User: The target is a Lentzea protein of peptidase inhibitor family I36.

Target sequence: MLASRAAALVAGAVMAGSLYAAAPAVAGPVSPAAWSDCPANRFCMWTGVSGTARIIILRVGDADLGVPGPRPEVRSAYNRTAAPWCLYGRTNYMDLIAVVDPGGRENLPPDARVASVRPCP

Starting minibinder: MKKEKPTEYKEDGYINFRYEVEGEDYYYKVNIFPDPKDKDYYDVYFNQYDKDYGDTKEKEKKVKKEDVKDFEEYAKKIYEKYRKEFEKE

In silico complex, binder last:
């Protein structure tokens, strides 16, 4: 059945070329479970759009996402915390490139470099 | 079996340091960055991750450069102090 599953084949992002899951052609549309893999009260990022591919779950900030390497190519985020989260293009929380408000789900451009992230100060 | 990896590297004209430890259940790191707003200080971060990088923890400190005589030695001290603290939570 697809009850809860159909929760969302969202083709919100353009796709092309990416794969992560590569392969497959992003297989299947974004799985509804992808966004739901983010636990409550956490900030989550993924290496695929719309919550696909590898997930990174944070409770607190991380000043250098490239450790351990390689730095993930962050393509989507879901903020399940009560505070806005800031994504930065350099380590040590420098060069703000995006803010994800509480409850927000965002896809990032393929050329975005997210090197550090934390709840916005 | 733990594996330790100290690395000194330059980024944007700043000399930074990181010390990574891969343990059995957790991955740890200490990052030391020059404070871009105050040349006399470093920003020091300690992070602990489970092996799939979920459920993270972090400690942040601002430390006078004069108190950090050797990056690796200081980072090891920070790692040992906070690793024990987090593993007892």
């Amino acid at each position: 059945m697809l009850a809860s599953r159909a929760a969302a084949l969202v083709a919100g992002a353009v796709m092309a070329g990416s794969l992560y899951a590569a392969a497959p052609a992003v297989a299947g549309p974004v799985s509804p479970a992808a966004w739901s893999d983010c636990p409550a009260n956490r900030f989550c990022m993924w290496t695929g759009v719309s919550g696909t591919a590898r997930i990174i779950i944070l409770r607190v900030g991380d000043a250098d996402l490239g450790v351990p390497g390689p730095r993930p190519e962050v393509r989507s985020a879901y903020n399940r915390t009560a505070a806005p989260w800031c994504l930065y293009g350099r380590t040590n929380y420098m060069d703000l490139i995006a803010v994800v408000d509480p409850g927000g789900r965002e896809n990032l451009p393929p050329d975005a470099r997210v090197a550090s992230v934390r709840p916005c100060p | 079996m733990k594996k330790e990896k100290p690395t000194e590297y330059k980024e944007d004209g700043y000399i930074n340091f990181r010390y990574e430890v891969e343990g059995e259940d957790y991955y740890y790191k200490v990052n030391i960055f020059p404070d871009p707003k105050d040349k006399d200080y470093y920003d020091v971060y300690f992070n602990q991750y489970d092996k799939d990088y979920g459920d993270t923890k972090e400690k942040e400190k601002k430390v006078k450069k004069e108190d950090v005589k050797d990056f690796e030695e200081y980072a090891k001290k920070i790692y040992e102090k906070y690793r024990k603290e987090f593993e007892k939570e």

Model: All structures and binding outcomes here are computed, not measured.

User: The binder's Phe46, on strand 4, has no steady target contact. Is F46V predicted to improve or worsen binding?

Model: Improve it, so this candidate becomes the parent. Val46 has no steady contact either, while binder Tyr27 loses target Val67 and binder Asp55 loses target Arg42. The contacts don't explain the gain.

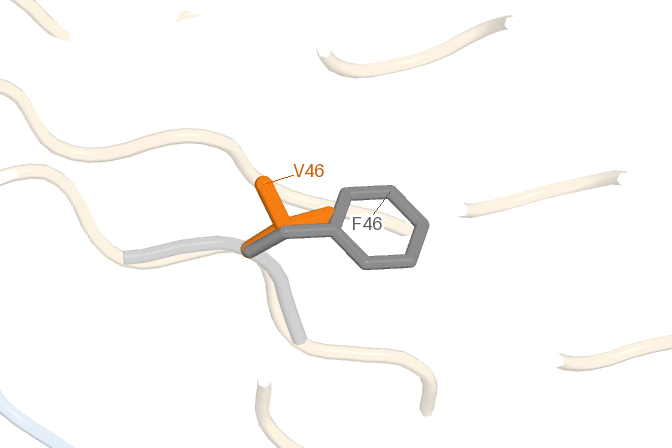
F46V, with the old side chain gray and the new one orange; target residues, blue in close-ups, are too distant to appear. Each close-up shows one of several predicted models, with close polar atoms joined by dashes; a bond that most other predictions lack is treated as absent in the text.

User: Phe33, on binder strand 3, rests against target Ala63, Thr91 and Asn92. Judge F33Y: does predicted binding drop?

Model: Yes, sharply. Tyr33 still meets Thr91 and Asn92 and hydrogen-bonds to Ala63's backbone, but binder Tyr9 loses its bond to target Asp64. Accommodating the hydroxyl may disturb the surrounding fit.

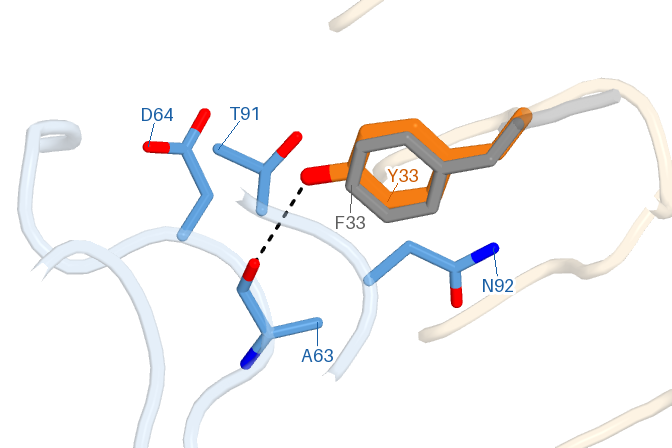
F33Y with target Ala63, Asp64, Thr91 and Asn92.

User: Lys29, on binder strand 3, forms a salt bridge with target Asp62, touches Val67 and hydrogen-bonds to the Asp64 and Val67 backbones. Does K29M improve predicted binding?

Model: No, it makes it far worse, and no reliable bound arrangement emerges. Methionine is similarly long but lacks the charged amine that probably anchors this target loop.

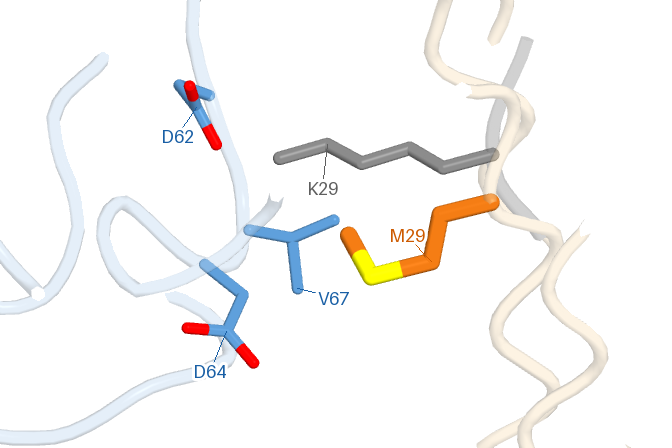
K29M with target Asp62, Asp64 and Val67.

User: Thr56, on binder strand 5, hydrogen-bonds to target Arg59 and Val60. Determine whether predicted binding rises after T56N.

Model: Yes, it rises, and the substitution is kept. Asn56 retains those bonds, adds one to target Gly61's backbone and touches Leu58, while binder Asp55 regains target Arg42. The amide seems to reach more of the target's backbone than the hydroxyl does.

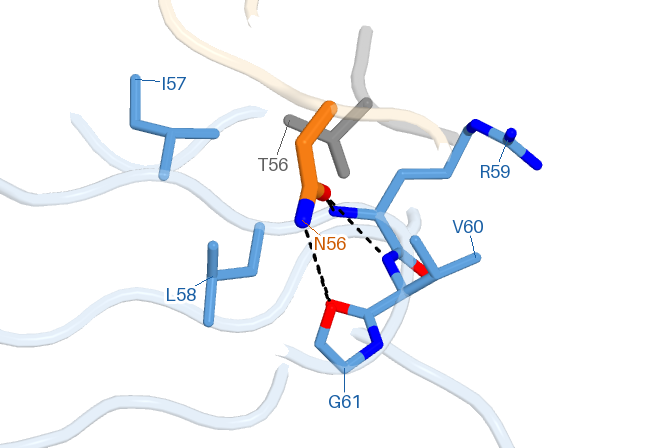
T56N with target Leu58, Arg59, Val60 and Gly61.

User: Arg18, on binder strand 2, lies against target Val67. True or false: the R18E candidate is predicted to bind less tightly than the parent.

Model: True, much less tightly. Glu18 still touches Val67, but binder Glu11 loses its bond to target Thr91. The new negative charge may repel target Asp64, which pairs with Arg18 in the starting design.

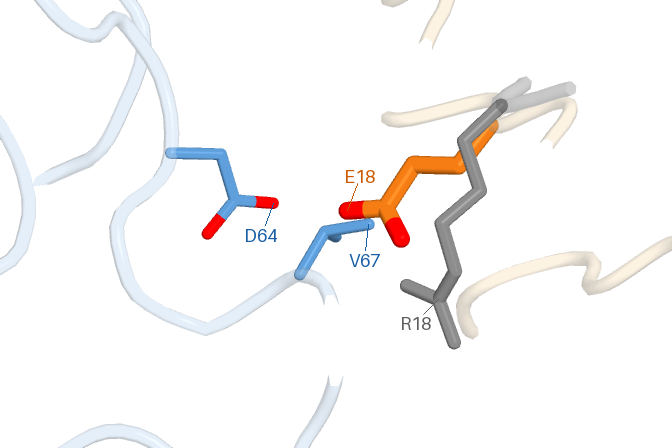
R18E with target Asp64 and Val67.

User: R18I replaces that same arginine beside target Val67. Compare it with the parent: which is expected to bind more tightly?

Model: The parent. Ile18 also keeps Val67, and the same Thr91 bond disappears. The penalty is smaller than glutamate's, suggesting that removing the positive charge hurts and reversing it hurts more.

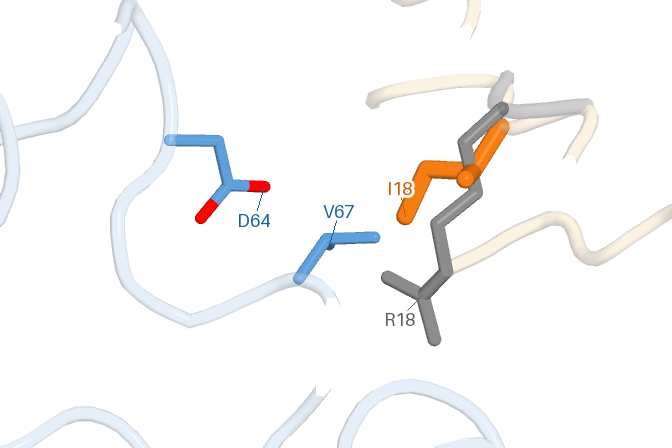
R18I with target Asp64 and Val67.

User: K29D replaces the binder lysine that holds target Asp62, Asp64 and Val67. Does it improve or worsen modelled binding?

Model: It worsens it greatly, leaving the binder's placement uncertain. Aspartate cannot donate lysine's hydrogen bonds and probably repels both target aspartates.

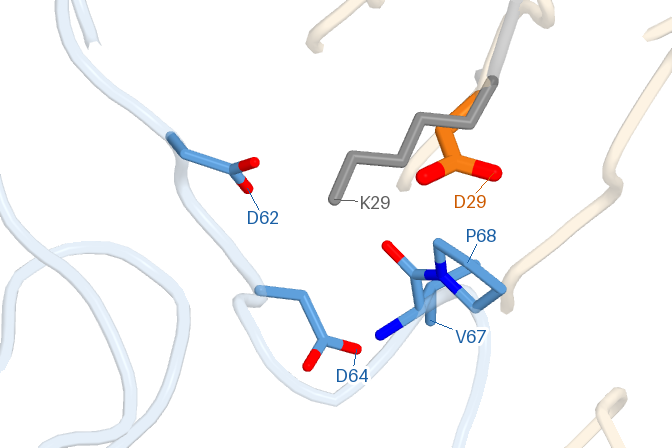
K29D with target Asp62, Asp64, Val67 and Pro68.

User: Asp55, on binder strand 5, forms a salt bridge with target Arg42. Judge D55F: does predicted binding drop?

Model: Yes, it drops. Phe55 leans on target Arg59 instead. A ring against one arginine apparently cannot replace a charge pair with the other.

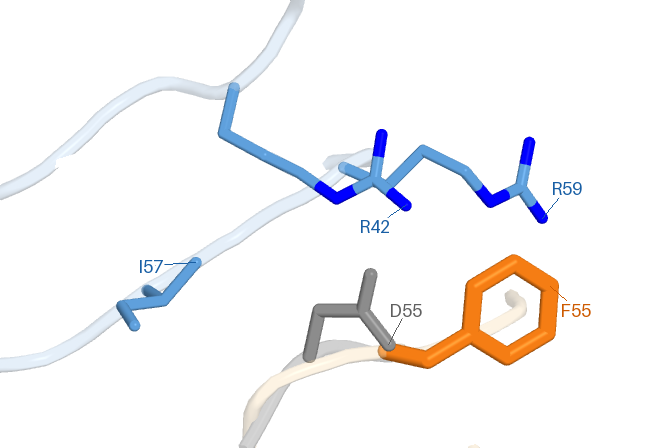
D55F with target Arg42, Ile57 and Arg59.

User: In the parent carrying Asn56, Phe33 still meets target Ala63, Thr91 and Asn92. Does F33Y improve predicted binding here?

Model: No, it makes it far worse again. Tyr33 bonds to Ala63's backbone, while binder Tyr9 loses target Asp64 and binder Asp43 no longer presses against Asn92. The repeat suggests the hydroxyl itself fits poorly.

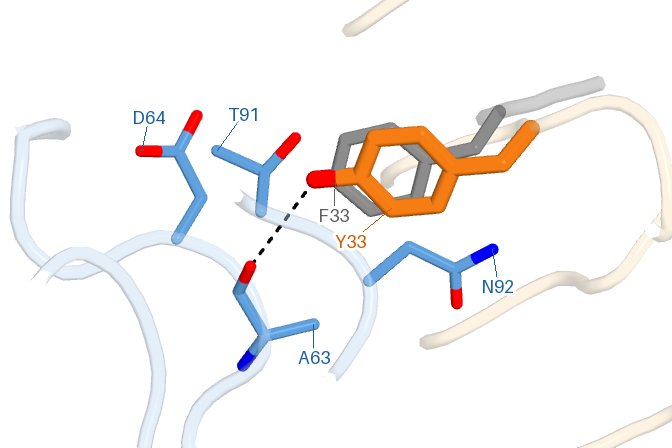
F33Y with target Ala63, Asp64, Thr91 and Asn92.

User: K29F puts a ring where binder Lys29 meets target Asp62, Asp64 and Val67. Determine whether computed binding rises.

Model: No, it falls steeply, with no dependable complex predicted. Like methionine and aspartate, phenylalanine lacks the positive hydrogen-bond donor this site appears to need.

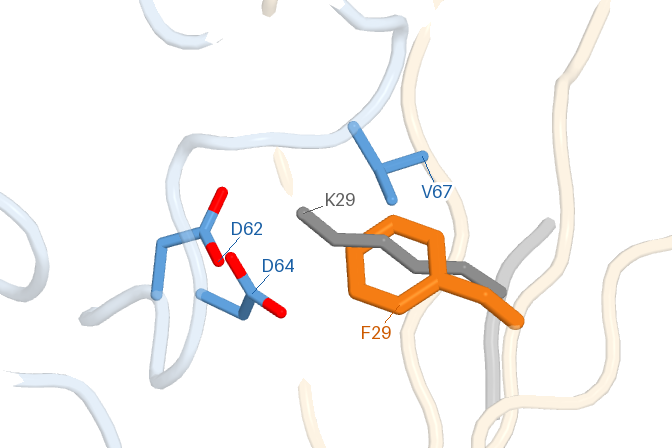
K29F with target Asp62, Asp64 and Val67.

User: Glu20, on binder strand 2, sits against target Val67. True or false: E20V is predicted to bind less tightly than the parent.

Model: True. Val20 only grazes Val67, and hydrogen bonds to target Asp64 and Thr91 vanish elsewhere, although new salt bridges form. Valine may be too short to cover this spot.

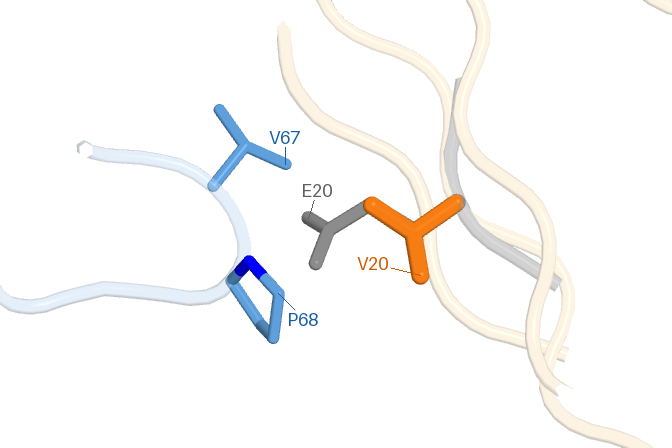
E20V with target Val67 and Pro68.

User: Asp12, in a binder loop, forms a salt bridge with target Arg90. Which is expected to bind more tightly, D12E or the parent?

Model: The parent. Glu12 keeps the bridge, but binder Tyr9 loses its bond to target Asp64. The extra length may shift the loop, though the contacts give no clear cause.

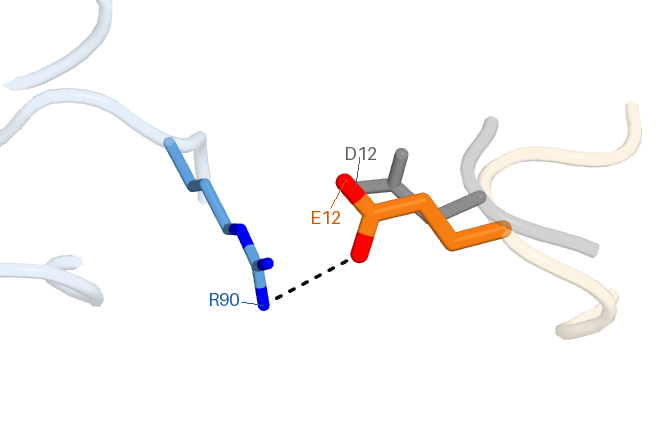
D12E with target Arg90.

User: Lys57, on binder strand 5, only brushes target Arg59 and Val60. Does K57S improve or worsen predicted binding?

Model: It worsens it greatly, and the binder cannot be placed reliably. Such faint contacts don't explain that. Lysine might support the strand or the binder's charge balance.

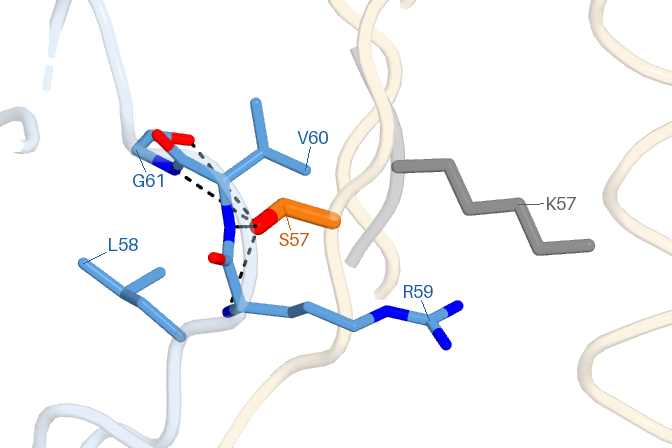
K57S with target Leu58, Arg59, Val60 and Gly61.

User: Binder Asn56 touches target Leu58 and bonds to the backbone from Arg59 to Gly61. Judge N56H: does modelled binding drop?

Model: Yes, sharply. His56 touches Leu58 and Val60 but makes none of those hydrogen bonds. Its bulkier ring probably cannot reproduce the amide's geometry.

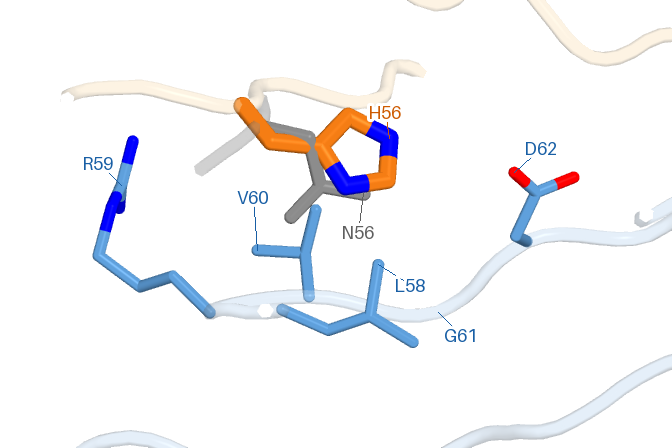
N56H with target Leu58 through Asp62.

User: N56F replaces the same asparagine along target Leu58 to Gly61. Does it improve predicted binding?

Model: No, it makes it far worse, with no trustworthy bound structure. Phenylalanine's side chain cannot hydrogen-bond to that backbone, supporting the idea that this position needs something compact and polar.

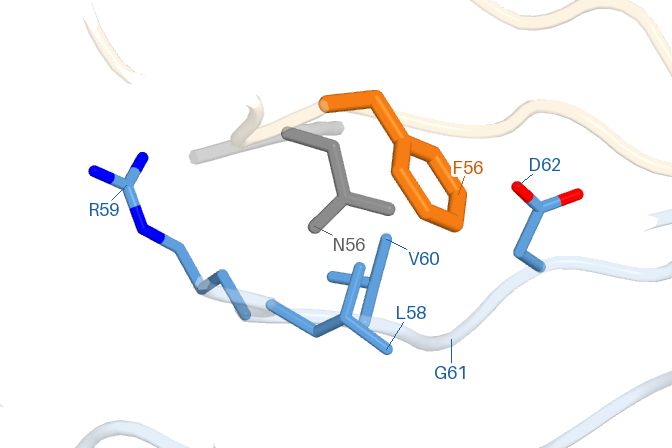
N56F with target Leu58 through Asp62.

User: Gly54, in a binder loop, scarcely reaches target Ile57. Determine whether predicted binding rises after G54L.

Model: Yes, it rises, making this candidate the parent. Leu54's backbone hydrogen-bonds to target Arg42. Since that bond doesn't involve the side chain, leucine may help by restricting a flexible loop.

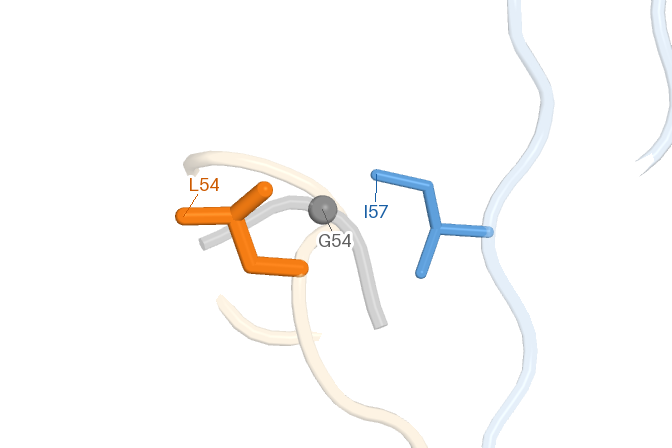
G54L with target Ile57.

User: Tyr27, on binder strand 3, rests on target Pro68. True or false: Y27Q is predicted to bind less tightly than the parent.

Model: True. Gln27 hardly reaches Pro68, and binder Leu54 loses its bond to target Arg42, despite new contacts elsewhere. An aromatic face probably suits proline better than a flexible amide does.

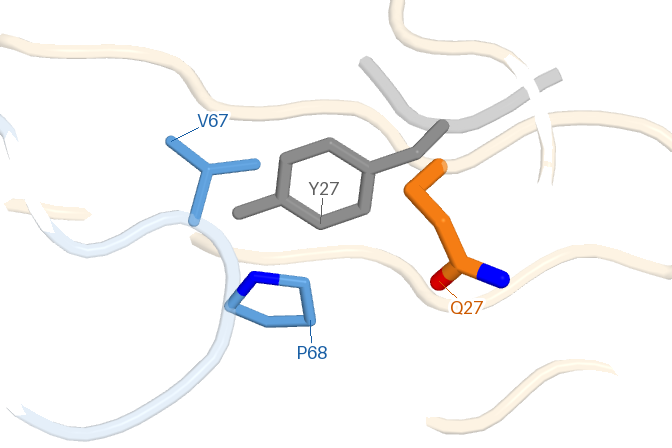
Y27Q with target Val67 and Pro68.

User: Which design comes out best overall?

Model: The one carrying F46V, G54L and T56N, which has a confidently modelled interface and is predicted to bind far better than the start.

Its sequence: MKKEKPTEYKEDGYINFRYEVEGEDYYYKVNIFPDPKDKDYYDVYVNQYDKDYLDNKEKEKKVKKEDVKDFEEYAKKIYEKYRKEFEKE

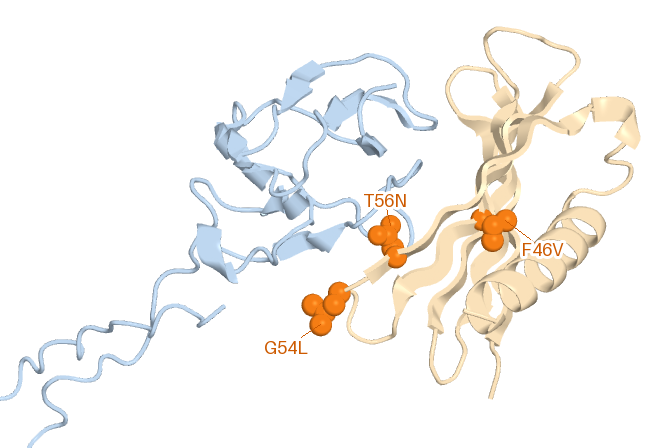
The final complex, with the target pale blue, the binder pale orange and the substituted side chains as orange spheres.

User: What does this target want from a binder?

Model: The predictions favor three binder anchors: lysine at 29 for the target's acidic Asp62 loop, phenylalanine at 33 against target Ala63, Thr91 and Asn92, and asparagine at 56 along the target backbone near Arg59.

Around these, they favor binder aspartates at 12 and 55 facing target arginines, the long side chains of Arg18 and Glu20 over target Val67, and tyrosine at 27 on target Pro68. Binder Val46, Leu54 and Lys57 are also preferred, possibly for indirect effects on shape.

They disfavor replacing the amine at 29, adding a hydroxyl at 33, putting a ring at 56 or reversing the charge at 18. An added hydrogen bond alone is no assurance of better predicted binding.